Designing a minibinder against CheD

This site poses a problem of mixed chemistry. Its exposed strands and loops place nonpolar side chains, which favor burial, beside charged groups and backbone edges, which need water or a polar partner. The target is the probable chemoreceptor glutamine deamidase CheD from Bacteroidota, and the binder is a 64-residue miniprotein. All structures and outcomes described here are computed predictions, and none is an experimental measurement.

Target sequence: MASHFLYPSTLFVGASATEVVTVLGSCVSVCLYDKVKKIGGINHYMLPFWNGQGLASAKFGNIAIEKLIKDMLRRNCKKEDLIAKVFGGANQVDFTARIGDRNTEIAKELLKEHGIRIAAQNTGGQVGRKLIFDTYTGEVRMKFVGKKKEANHE

Starting binder sequence: NKEETLQIFLKGWTKQLLEQGHSPKETKLIISMIMANKKFKEDIIEEVSENLTGNKEGLEKVKD

Modelled complex:
């Protein structure tokens, strides 16, 4: 099985079965899987919304999610066959804009607008995540990584 | 050390953005904008450290 490390602001759609590895703090990954074609794709975005100013890139959730859907459809996936799995979005006390929660919210909003069901979700909290996404099976494996920030520890 | 680890990560990040169709100038802009934010930079450094261990131990299947 091929392996792929997914960097922030990038995305990947498997032409062949691939284990995609990524690590998420306040960032979010949306995984899409077509159970008929057995094709998976995943992004890793850092900020929720590109407002039309500056360079458009997959570091913004609205760009990254739309591009991921388009890339899946370009591989002859059908939108009605897609399921989603959503991970990341940890909040840190020092992050005044609630970036983790906002990254999660944009994923839920856009997936709902496209009619794509969220089959699994592990978001929020104060601790990061490491995950492996199998693009052929749609399976995700996950663990929490790092330590809780002192300001959020009870 | 952390600086060498970060440089390896930055090279891989650059390569991946180029492969996805960004120009060299756009790639530098994307990375520099992210790394200019102290909090994002700290998150990236932590991600680099965790990923470079390569350890898959403790990863559990997420149930639908």
């Amino acid at each position: 099985m091929a392996s792929h490390f997914l960097y922030p602001s990038t995305l990947f759609v498997g032409a062949s079965a691939t284990e995609v590895v990524t690590v998420l703090g306040s960032c979010v990954s949306v995984c899409l899987y077509d159970k008929v074609k057995k094709i998976g794709g995943i992004n890793h975005y850092m900020l929720p919304f590109w407002n039309g100013q500056g360079l458009a890139s997959a570091k913004f959730g609205n760009i990254a999610i739309e591009k991921l859907i388009k890339d899946m459809l370009r591989r002859n996936c059908k939108k009605e066959d897609l399921i989603a799995k959503v991970f990341g979005g940890a909040n840190q006390v020092d992050f005044t804009a609630r970036i983790g929660d906002r990254n999660t919210e944009i994923a839920k909003e856009l997936l709902k607008e496209h009619g794509i069901r969220i089959a699994a979700q592990n978001t929020g909290g104060q601790v990061g995540r490491k995950l492996i996404f199998d693009t052929y099976t749609g399976e995700v494996r996950m663990k929490f990584v790092g330590k809780k920030k002192e300001a959020n520890h009870e | 050390n952390k600086e060498e680890t970060l440089q390896i990560f930055l090279k891989g990040w650059t390569k991946q953005l180029l492969e996805q169709g960004h120009s060299p100038k756009e790639t530098k802009l994307i990375i520099s904008m992210i790394m200019a934010n102290k909090k994002f930079k700290e998150d990236i450094i932590e991600e680099v450290s965790e990923n470079l261990t390569g350890n898959k131990e403790g990863l559990e299947k997420v149930k639908d």

The binder has three helices and an extended tail. Helix 1 lies along the target from His4 to Leu11, helix 2 reaches target Met46, Leu55 and Ser57, and helix 3 passes target Val23 and Gln92. The tail pairs with the target strand carrying Val140 and Met142. Each candidate adds a mutation to the best design so far and is compared with that design.

Candidate 1. L17Y replaces a leucine in binder helix 1 that rests against target Ser9 and Thr10. The modelled interface deteriorates, and the leucine stays. Tyrosine touches the same residues, while binder Glu50 gains a salt bridge to target Lys143. These contacts do not explain the decline, though the larger ring may fit this spot less comfortably.

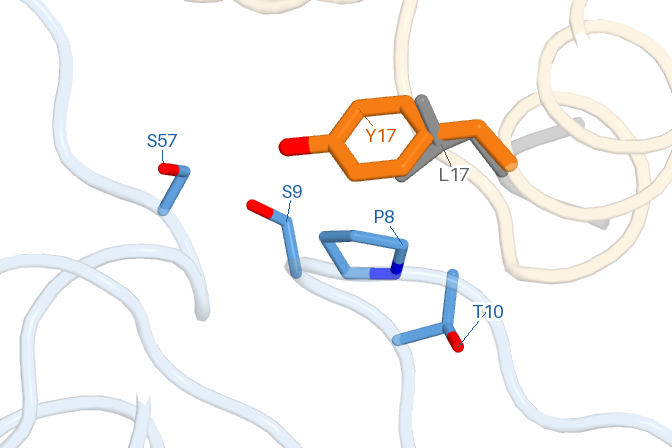
L17Y beside target Ser9 and Thr10, with the old side chain in gray, the new one in orange and target residues in blue. Throughout, dashed lines are the polar contacts of just the one model drawn; only those that persist from model to model count as bonds in the text.

Candidate 2. E60L changes a glutamate in the binder's tail whose backbone hydrogen-bonds to that of target Met142. Predicted binding is about the same, and the mutation is set aside. Leucine keeps the bond, as one would expect of an interaction that uses no side-chain atoms.

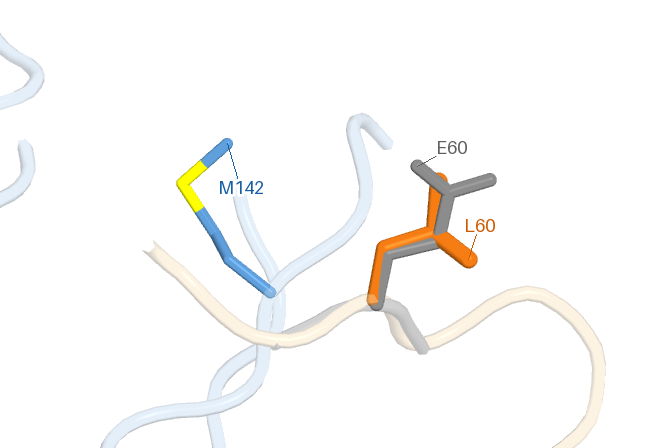
E60L next to target Met142.

Candidate 3. E50S shortens a glutamate in binder helix 3 that only grazes target Lys130 and Val145. The modelled interface holds level, so Glu50 remains. Serine settles against Val145, and binder Asp43 gains a hydrogen bond to target Ser26, but these additions are apparently too modest to matter.

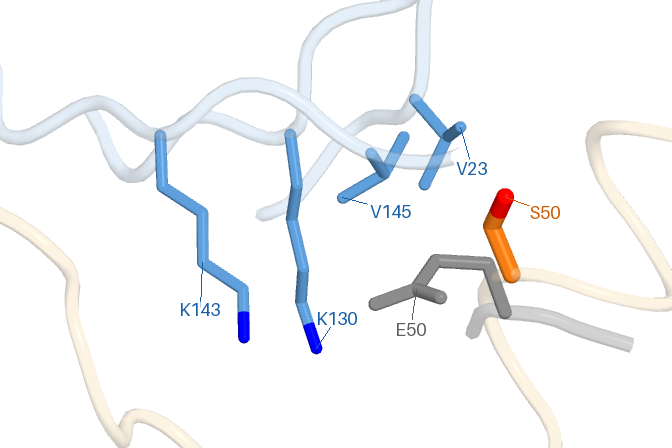
E50S with target Lys130, Lys143 and Val145.

Candidate 4. I44Y puts an aromatic ring in binder helix 3, where isoleucine just brushes target Pro8. The candidate is a comparable predicted binder and is not kept. Tyrosine lies against target Pro8 and Val23 and hydrogen-bonds to the Val23 backbone. Elsewhere some contacts form and others vanish, including that of binder Phe9 with target Phe5, so gains and losses may cancel.

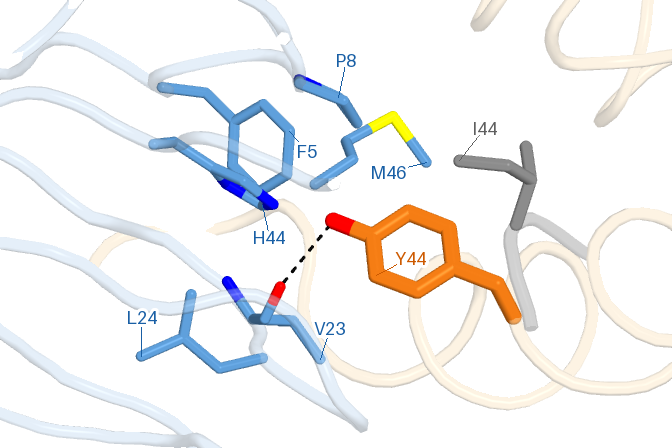
I44Y among target Phe5, Pro8, Val23 and Leu24.

Candidate 5. F9Y adds a hydroxyl to the ring in binder helix 1 that sits against target Phe5 and Tyr7. The modelled interface improves greatly, making this the best design so far. Tyrosine keeps both aromatic partners and shows no hydrogen bond of its own to the target. Farther away, binder His22 and Glu26 gain hydrogen bonds to target Ser57, and binder Ile30 moves from target Leu55 to Ser9. The hydroxyl may alter how the helices settle, but its local contacts do not explain so large a gain.

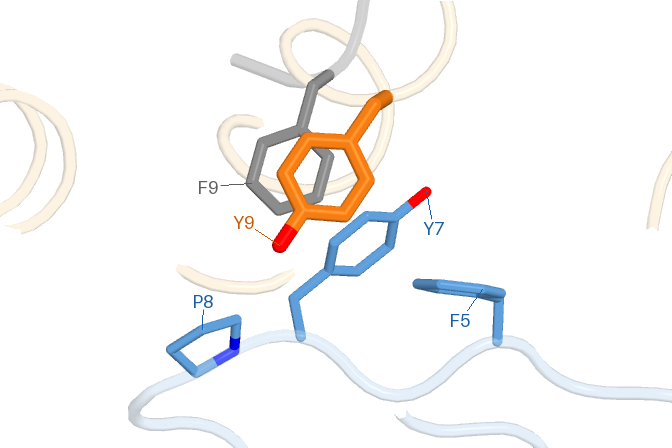
F9Y with target Phe5, Tyr7 and Pro8.

Candidate 6. D43Q exchanges an aspartate in binder helix 3, currently against target Val145, for a longer, neutral amide. The result is a poorer predicted binder, and Asp43 is retained. Glutamine touches target Gly25 instead, the binder shifts, and the hydrogen bonds to target Ser57 disappear. Either the extra length or the missing charge could be responsible.

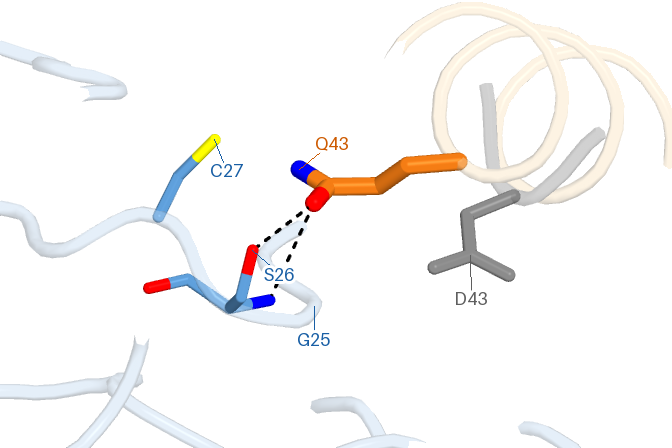
D43Q near target Gly25, Ser26 and Cys27, with the old binder laid onto the new pose.

Candidate 7. F40L removes an aromatic ring from binder helix 3, where it covers target Val23 and Gly25. Little changes in predicted binding, and the mutation is dropped. The binder shifts, and leucine finds target Met46 and Leu47, plausibly trading one nonpolar patch for another. The bonds to target Ser57 are lost here too, so their loss alone need not signal a poorer design.

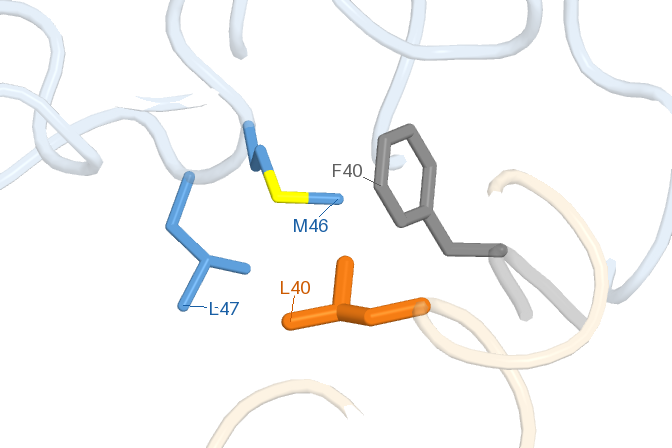
F40L beside target Met46 and Leu47, with the old binder superimposed on the new pose.

Candidate 8. I30W enlarges an isoleucine in binder helix 2 that contacts target Ser9, Met46 and Lys59. The modelled interface deteriorates, so isoleucine stays. Tryptophan hydrogen-bonds to Ser9 and keeps the other partners, but the binder moves, its Met33 leaves target Met46, and the bonds to target Ser57 break. Making room for the bulky ring probably costs more than the new bond returns.

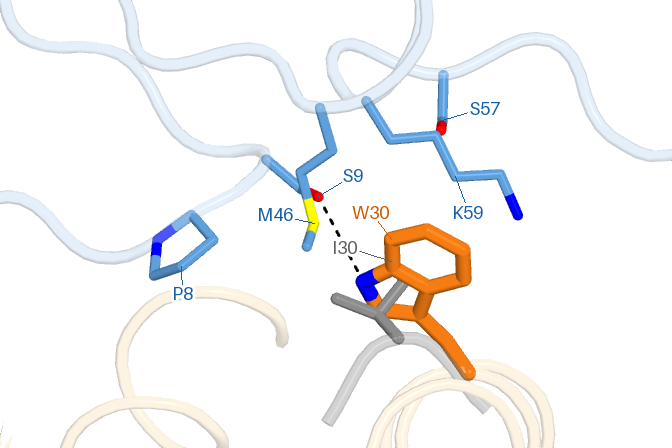
I30W among target Ser9, Met46, Ser57 and Lys59.

Candidate 9. L29Q places a polar amide in binder helix 2, at a leucine that lightly touches target Lys59. This candidate is a poorer predicted binder and is discarded. Glutamine makes no lasting contact with the target. With so little contact to lose, the cause is unclear, although leucine may help support the binder's own fold.

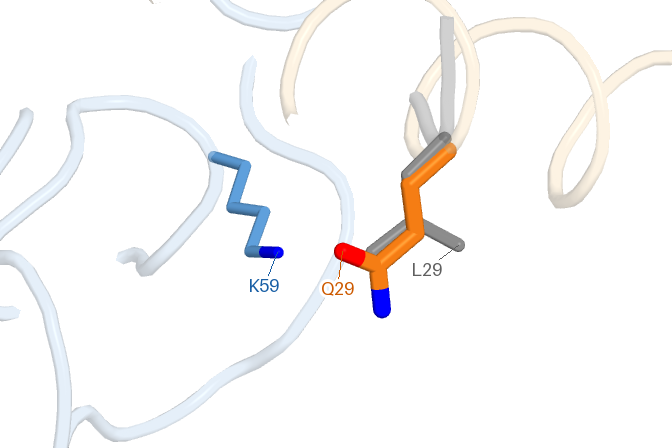
L29Q near target Lys59.

Candidate 10. E47D removes a methylene from a glutamate in binder helix 3 that lies against target Val23, Lys130 and Val145 and forms salt bridges with Lys130 and Lys143. The modelled interface deteriorates, and the mutation is rejected. Aspartate loses the salt bridges and scarcely reaches the valines. It probably suits this partly nonpolar patch badly, bringing a charge that finds no partner and less hydrocarbon to cover the surface.

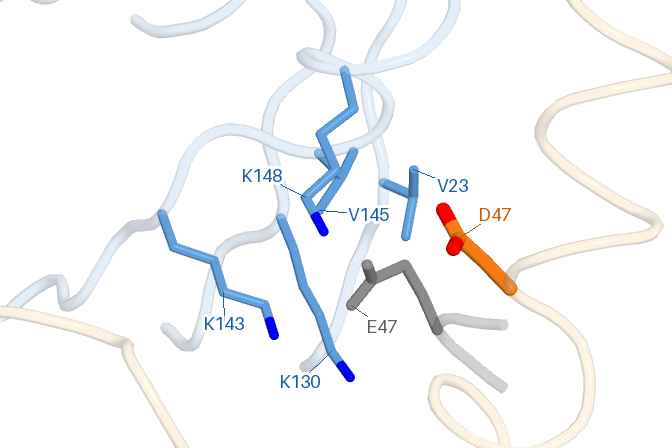
E47D with target Val23, Lys130, Lys143 and Val145.

Candidate 11. W13A cuts back a tryptophan in binder helix 1 that touches target Tyr7 and Pro8 and hydrogen-bonds to the Pro8 backbone. A far better predicted binder results, and F9Y/W13A becomes the best design so far. Alanine keeps only the Tyr7 contact. However, binder His22 now bonds to the backbone of target Ser9 in place of Ser57, and binder Glu26 and Met33 engage target Lys59 through a salt bridge and packing, respectively. Despite its own contacts, the large ring may have kept neighboring parts of the binder from seating well.

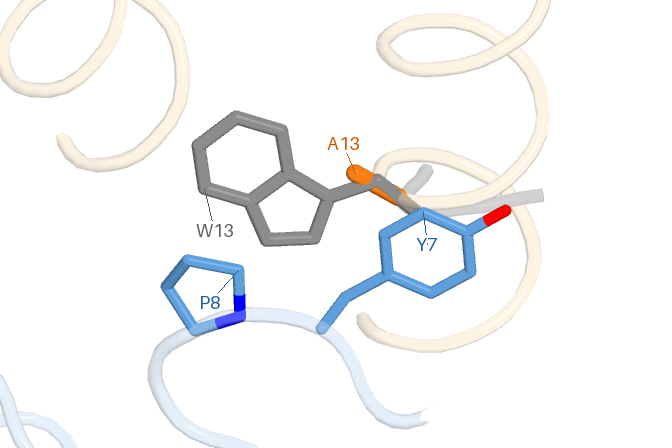
W13A beside target Tyr7 and Pro8.

Candidate 12. K56R alters a lysine in the binder's tail that forms a salt bridge with target Glu19, touches Ile132 and lies near the positive Arg141. The modelled interface is no better or worse, so lysine remains. Arginine preserves the salt bridge but loses the Ile132 contact, suggesting that the exact shape of this side chain matters little.

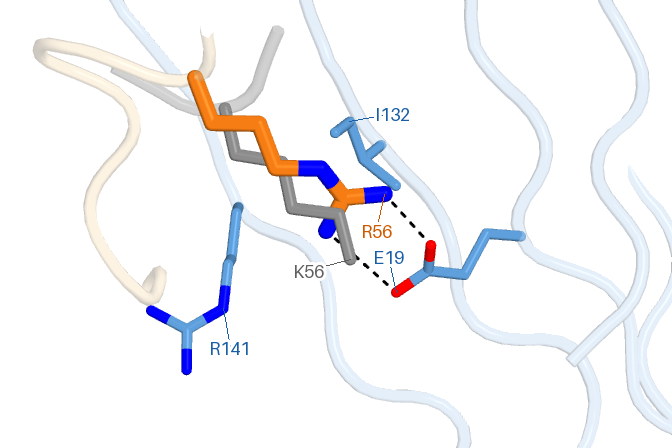
K56R with target Glu19, Ile132 and Arg141.

Candidate 13. E47V puts a small, branched hydrocarbon in binder helix 3, where glutamate now touches target Lys130 and Val145 and pairs with the charges of Lys130 and Lys143. The modelled interface improves, and F9Y/W13A/E47V is carried forward. Valine nestles among target Phe5, Val23, Lys130 and Val145, while binder Glu50 picks up a salt bridge to Lys130. Aspartate and valine both give up the salt bridges at position 47, yet fare oppositely. The likely difference is that valine covers the nonpolar patch without bringing a charge into it.

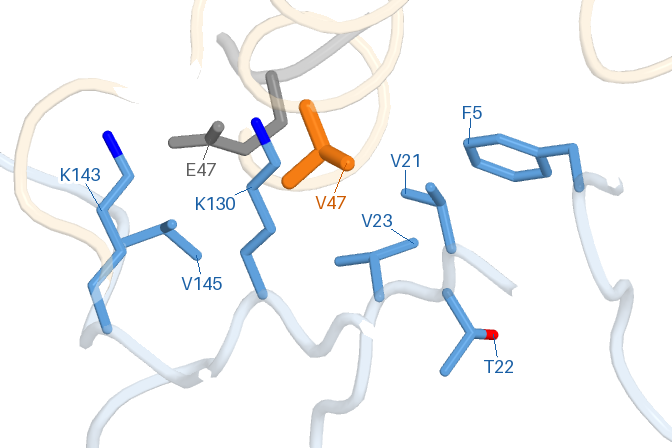
E47V among target Phe5, Val23, Lys130 and Val145.

Candidate 14. K56V removes the charge from the binder lysine that pairs with target Glu19 close to target Arg141. Predicted binding is essentially unchanged, and the mutation is not adopted. Valine has no persistent target contact. Losing an attraction may be offset by relieving a repulsion, or the salt bridge may simply contribute little.

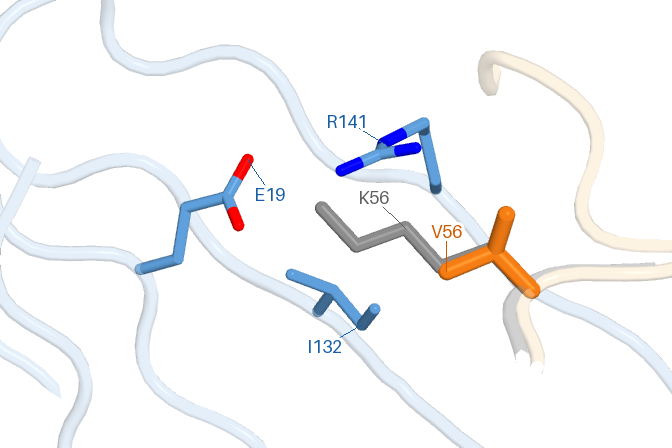
K56V near target Glu19, Ile132 and Arg141.

Candidate 15. Q20N shortens a glutamine in binder helix 1 that rests on target Thr10 and hydrogen-bonds to the Leu11 backbone. The candidate is an equivalent predicted binder, so glutamine stays. Asparagine makes both contacts, which suggests that either amide has enough reach.

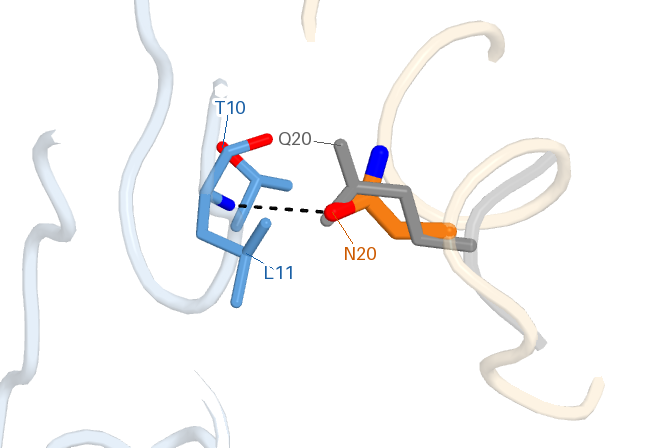
Q20N beside target Thr10 and Leu11.

Candidate 16. D64N neutralizes the side chain of the binder's terminal aspartate, which forms a salt bridge with target Lys85. The modelled interface holds steady, and aspartate is kept. Asparagine hydrogen-bonds to the same lysine, so a neutral polar partner seems sufficient at this chain end.

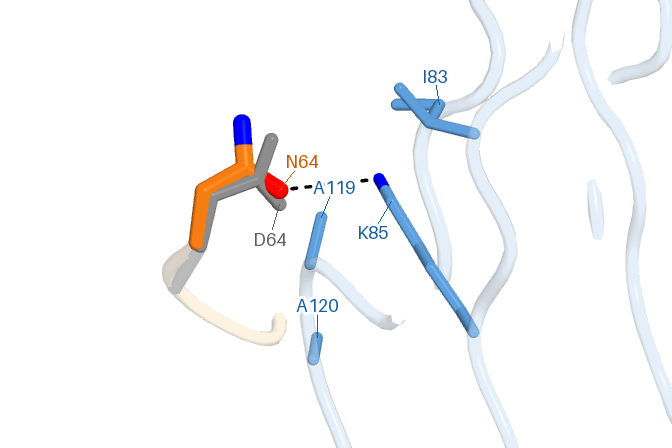
D64N with target Lys85, Ala119 and Ala120.

Candidate 17. E46L replaces a glutamate in binder helix 3 that touches target Val145 and hydrogen-bonds to the Gly146 backbone. There is no appreciable change in predicted binding, and Glu46 remains. Leucine keeps the Val145 contact but cannot make the side-chain bond, a loss that its nonpolar surface may offset.

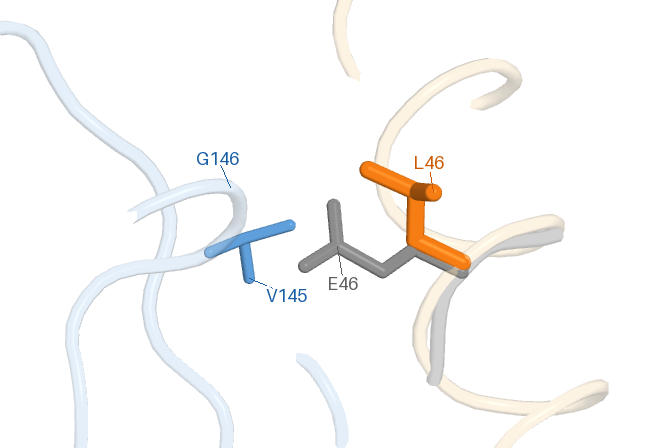
E46L next to target Val145 and Gly146.

Candidate 18. E60Y brings an aromatic ring to the binder's tail, where glutamate pairs backbone to backbone with target Met142. The modelled interface fares about the same, and the mutation is left out. Tyrosine keeps the bond and also leans on Met142. Since glutamate, leucine and tyrosine perform alike, the backbone probably does the work here.

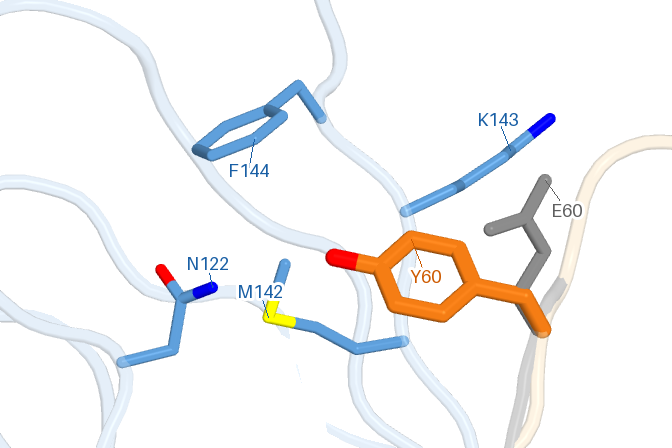
E60Y with target Met142, Lys143 and Phe144.

The best design overall is candidate 13, F9Y/W13A/E47V. It is a far better predicted binder than the start, and its interface is modelled with confidence.

Final binder sequence: NKEETLQIYLKGATKQLLEQGHSPKETKLIISMIMANKKFKEDIIEVVSENLTGNKEGLEKVKD

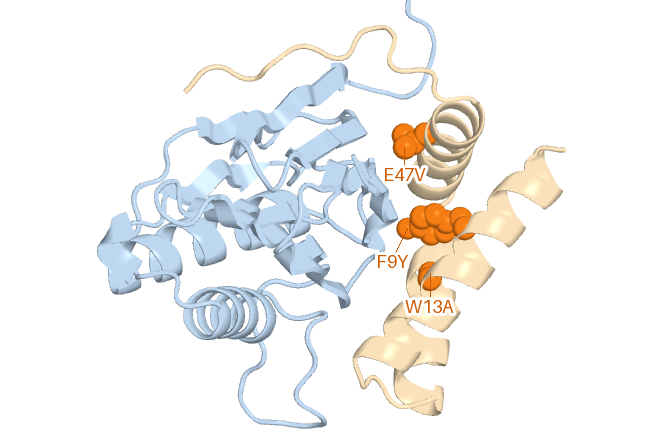
The final complex, with the target in pale blue, the binder in pale orange and the F9Y/W13A/E47V side chains as orange spheres.

The predictions favor a binder that covers this target's nonpolar patches with carefully sized side chains. In binder helix 1, that means tyrosine at position 9 against target Phe5 and Tyr7, accompanied by a small residue at 13, and leucine in preference to tyrosine at 17. In helix 3, it means a compact nonpolar residue at 47 against target Phe5, Val23 and Val145, with binder Glu50 nearby to pair with target Lys130 and Lys143.

The final model also rests on contacts that no candidate tests directly. Binder Gln16 hydrogen-bonds to target His4 and Thr10 and to the backbone between them. In the tail, binder Leu59 lies against target Ile132 and Met142, while binder Val62 touches target Phe87 and pairs with the Val140 backbone.

The predictions disfavor tryptophan at binder position 30, glutamine at 29 or 43, and aspartate at 47. They are largely indifferent to the substitutions tried at 20, 40, 44, 46, 50, 56, 60 and 64. An added hydrogen bond or a larger ring is therefore no assurance of a better modelled interface here, and the way a side chain lets the rest of the binder settle appears to matter at least as much as what it touches.